# Minibinder replacements against an AbiV family protein

The target was an AbiV family abortive infection protein from Pirellulaceae.

Target sequence: MPTYDLFNAWFRIADWCAYTLAKQGCESVVLKPLGEHSHAAAIIVREASQSGSYMHRKLAASLAGWIRDPSPQLLEELFKTEADYDASLEPSDFGRLESQSVMEDIVVSAHRWMRDTNQGQHASHALKQIIGSTIAGQYWNSAGEAMIGLCKYHSDDSAELLQEFAEYANGPAPSHPSRPSLKQEKSIAQNLLEGNPKALDSLERFLQAQDAAADTEIDPNSRAAIDHLLAMAKTIE

Starting minibinder: MEIIDELKKFLDDETLEEIKELLEDLESEEDIEYLDEIVRDHIKKVPDDQEEAKNALFFLGDYVRRERRRKMYDDFDD

The predicted pose of the binder on its target:
């Protein structure tokens, strides 16, 4: 009964959150306040991450980064859940590109864990899995930021993984229709190996600008729905 | 481009060609803002029960956000 009411409140605003997240603004209004209720947020994340809707899975990955006291395994669970969903799709399905986008948010959430929680080691485990997948031919758009996160955490094996990625990026592109140029990702890896502070801080500078938030116009009905969701989340704590 | 193929299901040819041209040379902040406006205007028109269309337009909007972020990673020289 409480869990059902929580999801109903979430579903009333999820489309609005998805639209505003892509354009900026909803993190400070919905996701951050919701993440202060760790138990309720984790329930939403786990359920929404299994959705057939790309928007819900991406919101789940983003919300995970705002959880104040996250379950240590949650980001690795999200990676596995999305990777399993991706593997179930036909090779030409557009959903494969959507999964690459969901992985971007897992990486951003790992960065927030490293900054804001005591779960940095578990965040680094998720990042290593994502980088391993990029070398295996998947999730390339997440590689650069995942490498940034690993180097900020000071993992003992991060230099070896970055070197392996740089060698992969120099090789001939695999015969994969979606493989982008990895020129930027290679540059990121090389600058991180050299200890360039601009590279180490680059994602955090972007996230700080995003967290400072441009104005978000919120109509009264959306405000009421957000307030209702937050009240339900507080009840479940 | 795979996003164009997906959007063909929902958008007219004139809009698709405009998006394609922007995506091929998306360098100026003005072009990024224009693409974002196209996404915003069309996503509002999608019927509530057309989840594929909403997801495709949301993906395109997120692509815009990613491209703005990636420009920050070009500034490591010197």
């Amino acid at each position: 009964m409480p869990t059902y009411d929580l999801f109903n409140a979430w579903f009333r605003i999820a489309d609005w959150c998805a639209y505003t997240l892509a354009k900026q603004g909803c993190e400070s209004v919905v996701l951050k306040p919701l993440g202060e209720h760790s138990h309720a947020a984790a329930i939403i994340v786990r359920e929404a991450s299994q959705s057939g809707s790309y928007m819900h899975r991406k919101l789940a990955a983003s919300l995970a980064g705002w959880i104040r006291d996250p379950s240590p395994q949650l980001l690795e669970e999200l990676f596995k859940t999305e990777a399993d969903y991706d593997a179930s799709l036909e090779p030409s399905d557009f959903g494969r590109l959507e999964s690459q986008s969901v992985m971007e948010d897992i990486v951003v959430s790992a960065h927030r864990w490293m900054r804001d929680t005591n779960q940095g080691q578990h965040a680094s485990h998720a990042l290593k899995q994502i980088i391993g997948s990029t070398i295996a031919g998947q999730y390339w758009n997440s590689a650069g930021e995942a490498m940034i996160g690993l180097c900020k955490y000071h993992s003992d094996d991060s230099a070896e993984l970055l070197q392996e990625f740089a060698e992969y990026a120099n090789g001939p592109a695999p015969s994969h229709p979606s493989r982008p140029s990895l020129k930027q990702e290679k540059s990121i890896a090389q600058n991180l190996l050299e200890g360039n502070p601009k590279a180490l801080d680059s994602l955090e500078r972007f996230l700080q600008a995003q967290d400072a938030a441009a104005d978000t116009e919120i109509d009264p009905n959306s405000r009421a729905a957000i307030d209702h969701l937050l009240a339900m989340a507080k009840t479940i704590e | 481009m795979e996003i164009i193929d997906e959007l063909k299901k929902f958008l007219d040819d004139e809009t698709l060609e405009e998006i394609k041209e922007l995506l091929e040379d998306l360098e100026s902040e003005e072009d990024i803002e224009y693409l974002d406006e196209i996404v915003r205007d069309h996503i509002k028109k999608v019927p509530d029960d057309q989840e594929e269309a909403k997801n495709a337009l949301f993906f395109l909007g997120d692509y815009v956000r990613r491209e703005r972020r990636r420009k920050m990673y070009d500034d490591f020289d010197d």

All structures and binding outcomes described here were computed, and none was measured.

## Asp48 to Lys and Phe59 to Tyr

Predicted binding fell after Asp48 to Lys and Phe59 to Tyr. Binder position 48, in a loop, made no lasting contact either way. Phe59, in helix 4, lay against the target's Tyr54, Phe94, Leu97, Glu98 and Ser101, and tyrosine kept all but Glu98. The added hydroxyl may have suited this largely nonpolar patch poorly. The starting design remained the baseline.

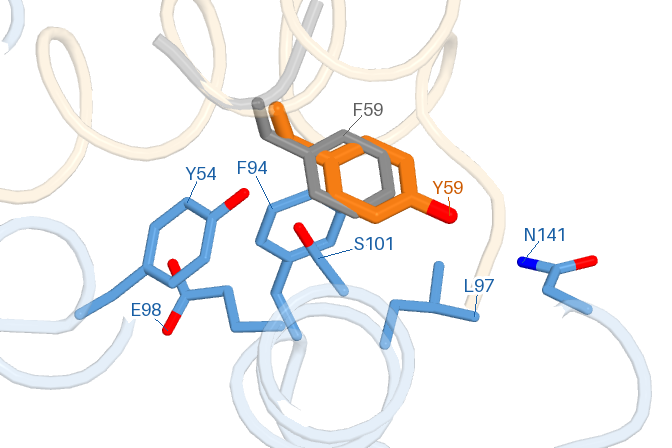
Phe59 to Tyr near target Tyr54, Phe94, Leu97 and Glu98, with the old side chain gray, the new one orange and the target's residues blue. Dashes in these pictures mark polar contacts in a single prediction; the discussion ignores those that don't recur across predictions.

## Asn55 to Asp and Tyr73 to Glu

Introducing Asn55 to Asp and Tyr73 to Glu greatly decreased predicted affinity, and the mutant could not be placed reliably. In helix 4, Asn55 had touched target Tyr54 and hydrogen-bonded to the Met55 backbone. Tyr73 had hydrogen-bonded to target Glu145 while packing against Ile148, Gln184, Ile188 and Ser202. Glutamate would remove that ring and put negative charge beside Glu145, a plausible source of trouble.

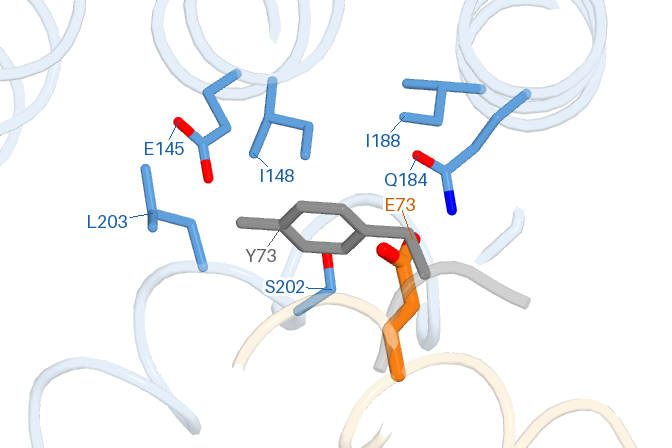
Tyr73 to Glu, overlaid on the earlier pose, near target Glu145, Ile148 and Ile188.

## Glu2 to Ile and Asn55 to Asp

Against the baseline, Glu2 to Ile with Asn55 to Asp was predicted to bind worse. In helix 1, Ile2 added target Phe94 to the existing Leu97 contact. Asp55 stayed against target Tyr54 but lost the backbone hydrogen bond and sat near the like-charged Glu98, which may have outweighed the extra packing.

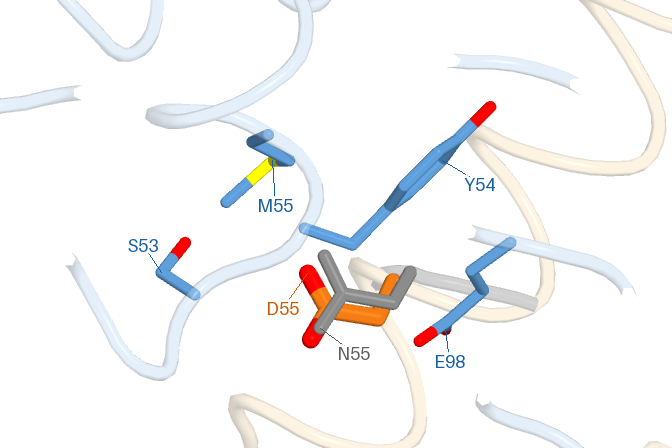
Asn55 to Asp beside target Tyr54, Met55 and Glu98.

## Ile3 to Leu and Asn55 to Asp

Modelled binding strength with Ile3 to Leu and Asn55 to Asp was far below the baseline's. Leu3 touched target Phe94 just as isoleucine had. Asp55, though still near Glu98, now hydrogen-bonded to target Ser53 and the backbone of Tyr54 and Met55. Binder helix 3 lost its packing on target Tyr19 and Lys23, but the contacts hardly explained so large a drop.

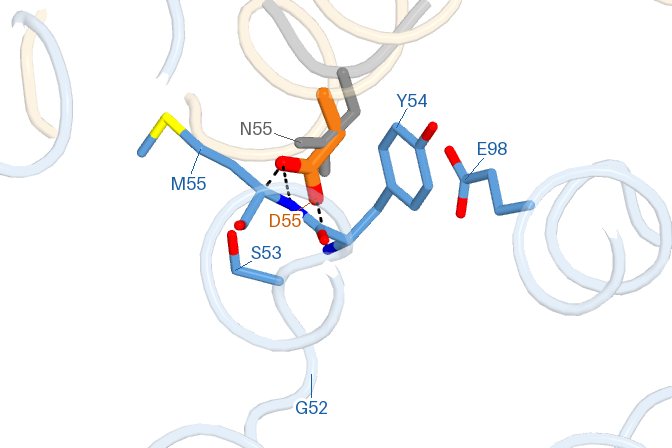
Asn55 to Asp with target Ser53, Tyr54, Met55 and Glu98.

## Lys54 to His and Tyr73 to Phe

I'd call Lys54 to His with Tyr73 to Phe a loss for predicted binding. Binder Lys54, in helix 4, had formed a salt bridge with target Asp15, whereas histidine rested on Tyr19. Phe73 retained most of the ring's packing but lost target Gln184 and, lacking a hydroxyl, the hydrogen bond to Glu145. Either missing polar interaction could have mattered.

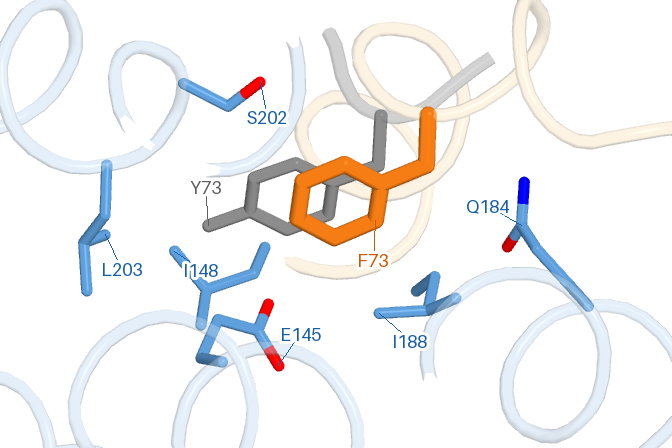
Tyr73 to Phe among target Glu145, Ile148, Gln184 and Ile188.

## Ile43 to Met and Phe59 to Ile

Computed binding weakened after Ile43 to Met and Phe59 to Ile. In helix 3, Met43 gave up isoleucine's contact with target Tyr19, while Ile59 no longer reached target Ser101. The binder shifted, breaking its Lys54 salt bridge to Asp15. A smaller, branched side chain probably filled the site at 59 less well than a flat ring.

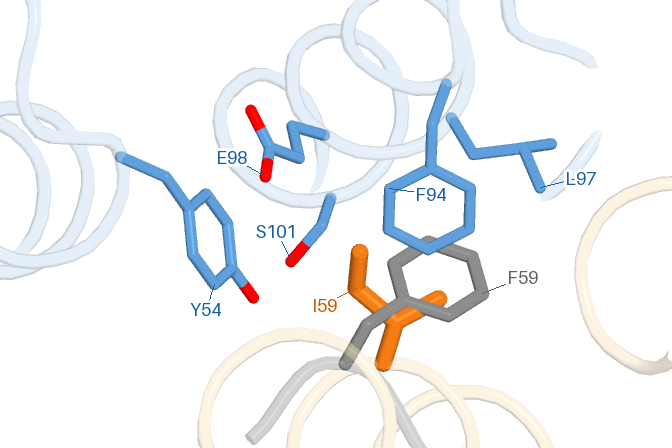
Phe59 to Ile against target Tyr54, Phe94, Leu97 and Ser101.

## Arg40 to Gln and Phe58 to Leu

Introducing Arg40 to Gln and Phe58 to Leu lowered predicted affinity. Gln40, in helix 3, still touched target Lys23 without arginine's like charge, which should have been harmless. In helix 4, however, Leu58 kept target Tyr54 and Met55 but lost phenylalanine's contacts with Ala18, Ala22 and Lys58. The salt bridge to target Asp15 also went, and neighbouring binder Phe59 lost some packing, suggesting a loosened site.

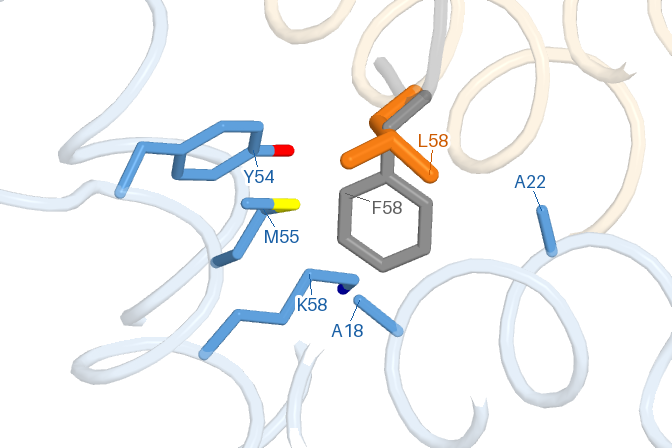
Phe58 to Leu near target Ala18, Ala22, Tyr54 and Met55.

## Lys54 to Leu and Asn55 to Asp

Compared with the baseline, Lys54 to Leu with Asn55 to Asp was expected to bind far worse. Leu54 moved to target Tyr19 and could not pair with Asp15. Asp55 hydrogen-bonded to Tyr19 instead of the Met55 backbone and again lay near Glu98. Removing a positive charge and adding a negative one between these target acids was probably costly.

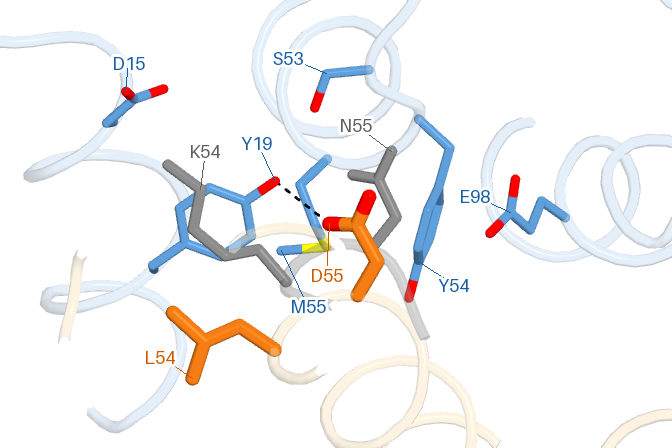
Lys54 to Leu and Asn55 to Asp near target Asp15, Tyr19 and Glu98.

## Asn55 to Asp and Phe58 to His

Predicted binding strength with Asn55 to Asp and Phe58 to His was higher than the baseline's. Asp55 hydrogen-bonded to target Ser53 and the Tyr54 and Met55 backbone, despite nearby Glu98. His58 held target Ala18, Tyr54 and Met55 while releasing Ala22 and Lys58. Binder Asp62 gained a hydrogen bond to Tyr54, lost its bonds to Lys58 and Ser101, and moved away from the like-charged Glu104.

Asp55 had made the same bonds alongside Leu3 and fared badly, so they were not sufficient. The smaller, polar ring at 58 may have helped, alone or with the aspartate. Both replacements entered the baseline.

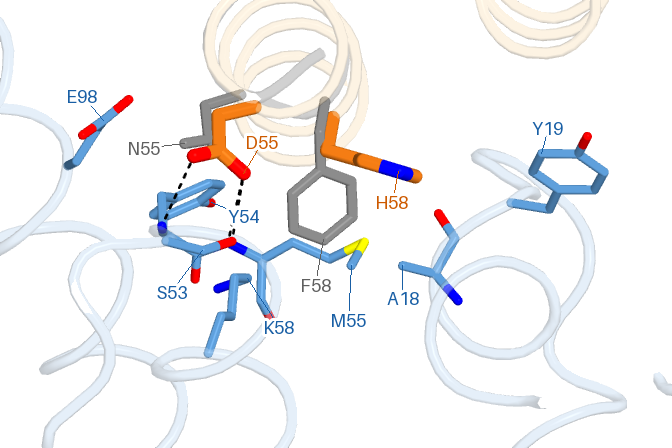
Asn55 to Asp and Phe58 to His with target Ala18, Ser53, Tyr54 and Met55.

## Asp36 to Leu and Ile43 to Lys

I'd call Asp36 to Leu with Ile43 to Lys a heavy loss in modelled binding. In the new baseline, these helix 3 residues had rested on target Leu21 and Tyr19, respectively, and neither replacement held a contact. The binder shifted, losing the salt bridge from Lys54 to target Asp15 and the hydrogen bond from Asp55 to Ser53. Helix 3 may therefore have helped to position helix 4.

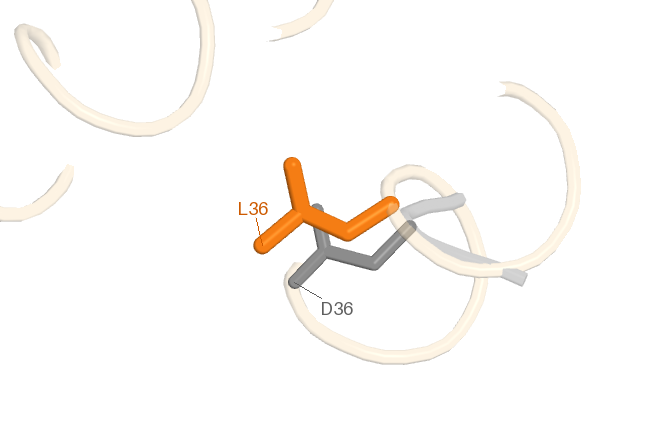
Asp36 to Leu, with the old binder overlaid on the new pose and no target residue near enough to draw.

## Asp55 to Phe and Tyr73 to Gln

Predicted binding dropped sharply after Asp55 to Phe and Tyr73 to Gln, leaving no dependable model of the complex. Phenylalanine could not reproduce aspartate's side-chain hydrogen bonding around target Ser53, and glutamine lacked the ring that had lain against target Ile148 and Ile188. With both ends of helix 4 altered, the damage could not be apportioned.

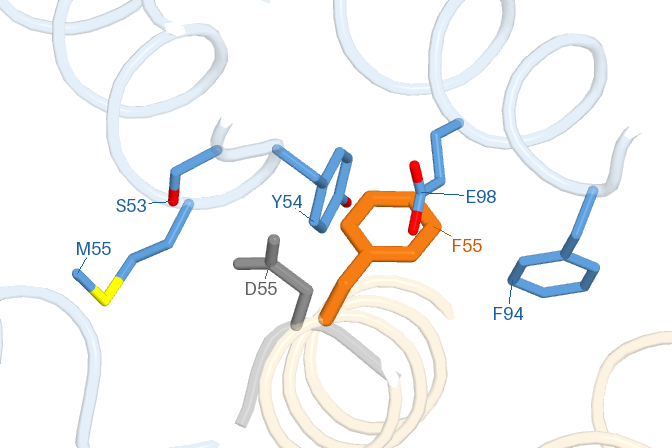
Asp55 to Phe, overlaid on the earlier pose, near target Ser53, Tyr54 and Met55.

## Glu2 to Ile and Phe76 to Glu

Introducing Glu2 to Ile and Phe76 to Glu greatly reduced computed affinity. Ile2 touched target Phe94 and Leu97, as glutamate did in this baseline. Phe76, in the binder's tail, had packed against target Ile188, Asn191, Lys198 and Ala199, whereas Glu76 only grazed Lys198, Ser202 and Arg205. Loss of that hydrophobic anchor seemed the likelier cause.

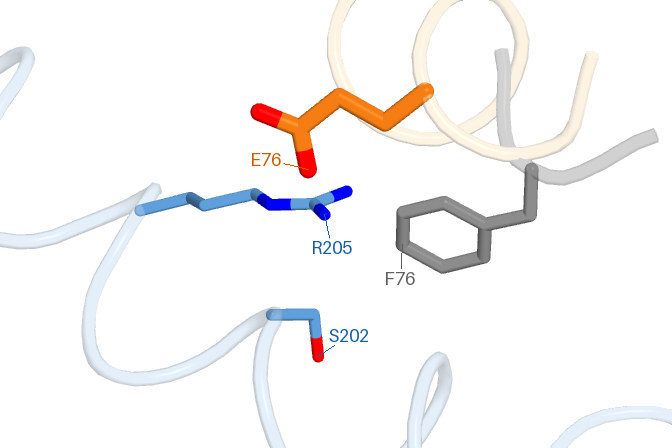
Phe76 to Glu near target Ser202 and Arg205, with the old binder overlaid on the new pose.

## Asp62 to Ser and Arg66 to Met

Relative to the baseline, Asp62 to Ser with Arg66 to Met was predicted to bind much worse. Midway along helix 4, Ser62 preserved the hydrogen bond to target Tyr54 but stopped touching Lys58. Met66 still packed on target Glu104, without arginine's salt bridge or its contact with Asn141. Binder Asp55 also lost Ser53. Leaving Glu104 without its charged partner probably contributed.

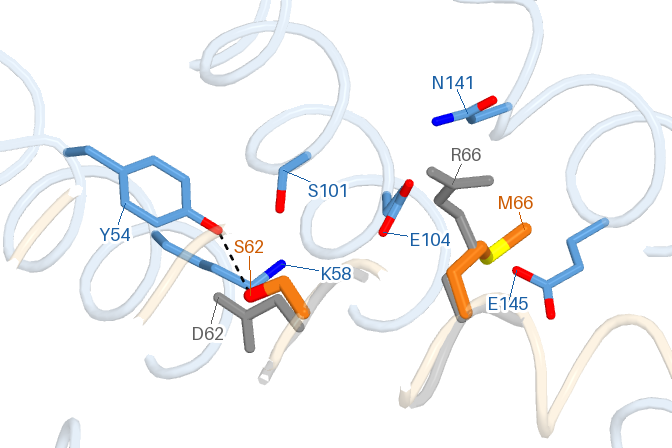
Asp62 to Ser and Arg66 to Met near target Tyr54, Lys58, Glu104 and Asn141.

## Val39 to Ala and Asp75 to Pro

Expected binding strength with Val39 to Ala and Asp75 to Pro was far lower than the baseline's. Ala39, in helix 3, lost valine's light touch on target Leu21. In the tail, Asp75 had only brushed target Lys198, while proline packed on Lys198 and Ser202. The binder shifted, however, and lost its bonds to target Asp15 and Ser53. Proline's restricted backbone or the smaller alanine may have disturbed the fit.

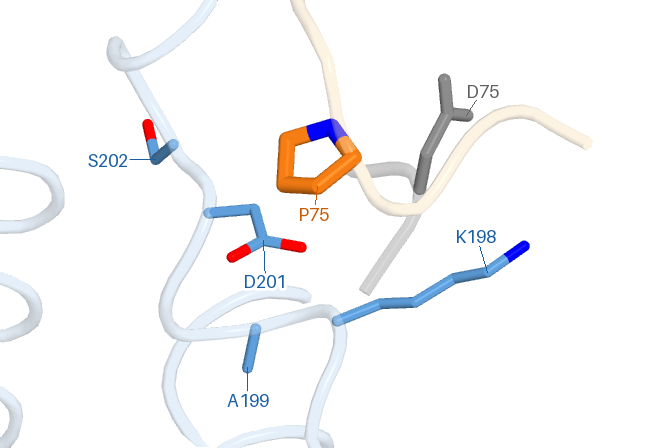
Asp75 to Pro near target Lys198 and Ser202, with the old binder overlaid on the new pose.

## Asp36 to Phe and Phe76 to Glu

I'd count Asp36 to Phe with Phe76 to Glu as a setback for predicted binding. Phe36 left target Leu21 and only skimmed Ala22. This time Glu76 formed a salt bridge with target Arg205 and hydrogen-bonded to the Ser202 backbone, but these apparently did not make up for the ring's packing. Binder Arg66 also lost its salt bridge to Glu104.

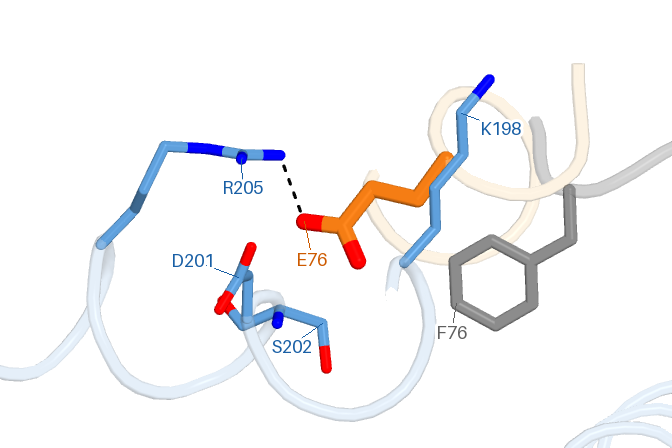
Phe76 to Glu near target Lys198, Ser202 and Arg205, with the old binder overlaid on the new pose.

## Arg40 to Gln and Arg65 to Val

Predicted binding improved after Arg40 to Gln and Arg65 to Val. Gln40 removed a positive charge near target Lys23 and lightly touched Tyr19. In helix 4, Val65 gave up arginine's hydrogen bonds to the target's Thr20 and Leu21 backbone and just brushed Leu21 and Gln24. Relief of repulsion might have helped, but Gln40 had also appeared in a weaker mutant, and the contacts did not clearly explain the gain. Both replacements were kept.

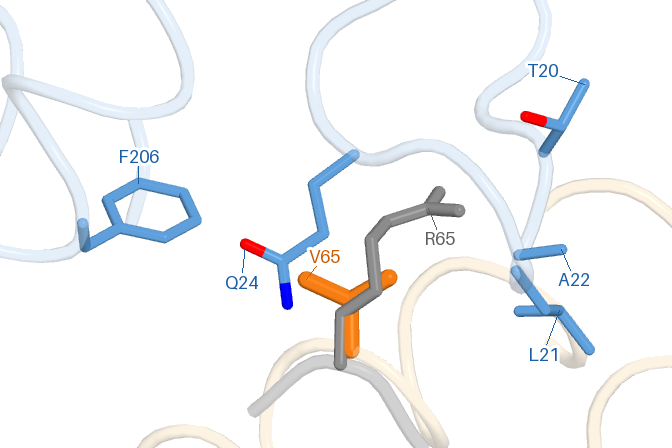
Arg65 to Val beside target Thr20, Leu21 and Gln24.

## What this target wants from a binder

The best design carried Gln40, Asp55, His58 and Val65. It was predicted to bind far better than the starting design, and its interface was modelled with confidence.

Final minibinder: MEIIDELKKFLDDETLEEIKELLEDLESEEDIEYLDEIVQDHIKKVPDDQEEAKDALHFLGDYVVRERRRKMYDDFDD

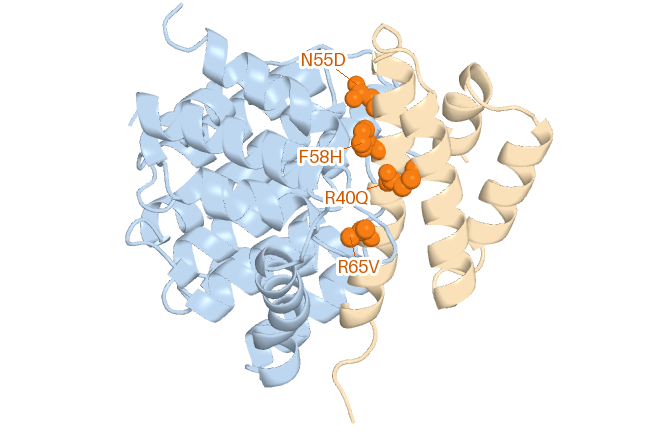
The final complex, with the target pale blue, the binder pale orange and side chains that differ from the start as orange spheres.

Because replacements came in pairs, individual preferences remained inferences. The predictions favored an interface carried by helix 4 and the tail, with aromatic anchors: Phe59 against target Tyr54, Phe94 and Leu97, Tyr73 on Ile148 and Ile188 with a hydrogen bond to Glu145, and Phe76 against Ile188 and Ala199.

They also favored positive side chains facing the target's acids, with binder Lys54 at Asp15 and Arg66 at Glu104. Binder Arg69 and Arg70, never varied, paired similarly with Glu145 and Glu185. Near target Ser53 and Met55, Asp55 was favored only in company with His58, while neutral residues were preferred at binder 40 and 65 when introduced together.

The models argued against acids in place of the aromatic anchors, neutralizing Lys54 or Arg66, and giving up the helix 3 contacts of Asp36 and Ile43 with target Leu21 and Tyr19. New local contacts offered little when the binder shifted away from its established ones.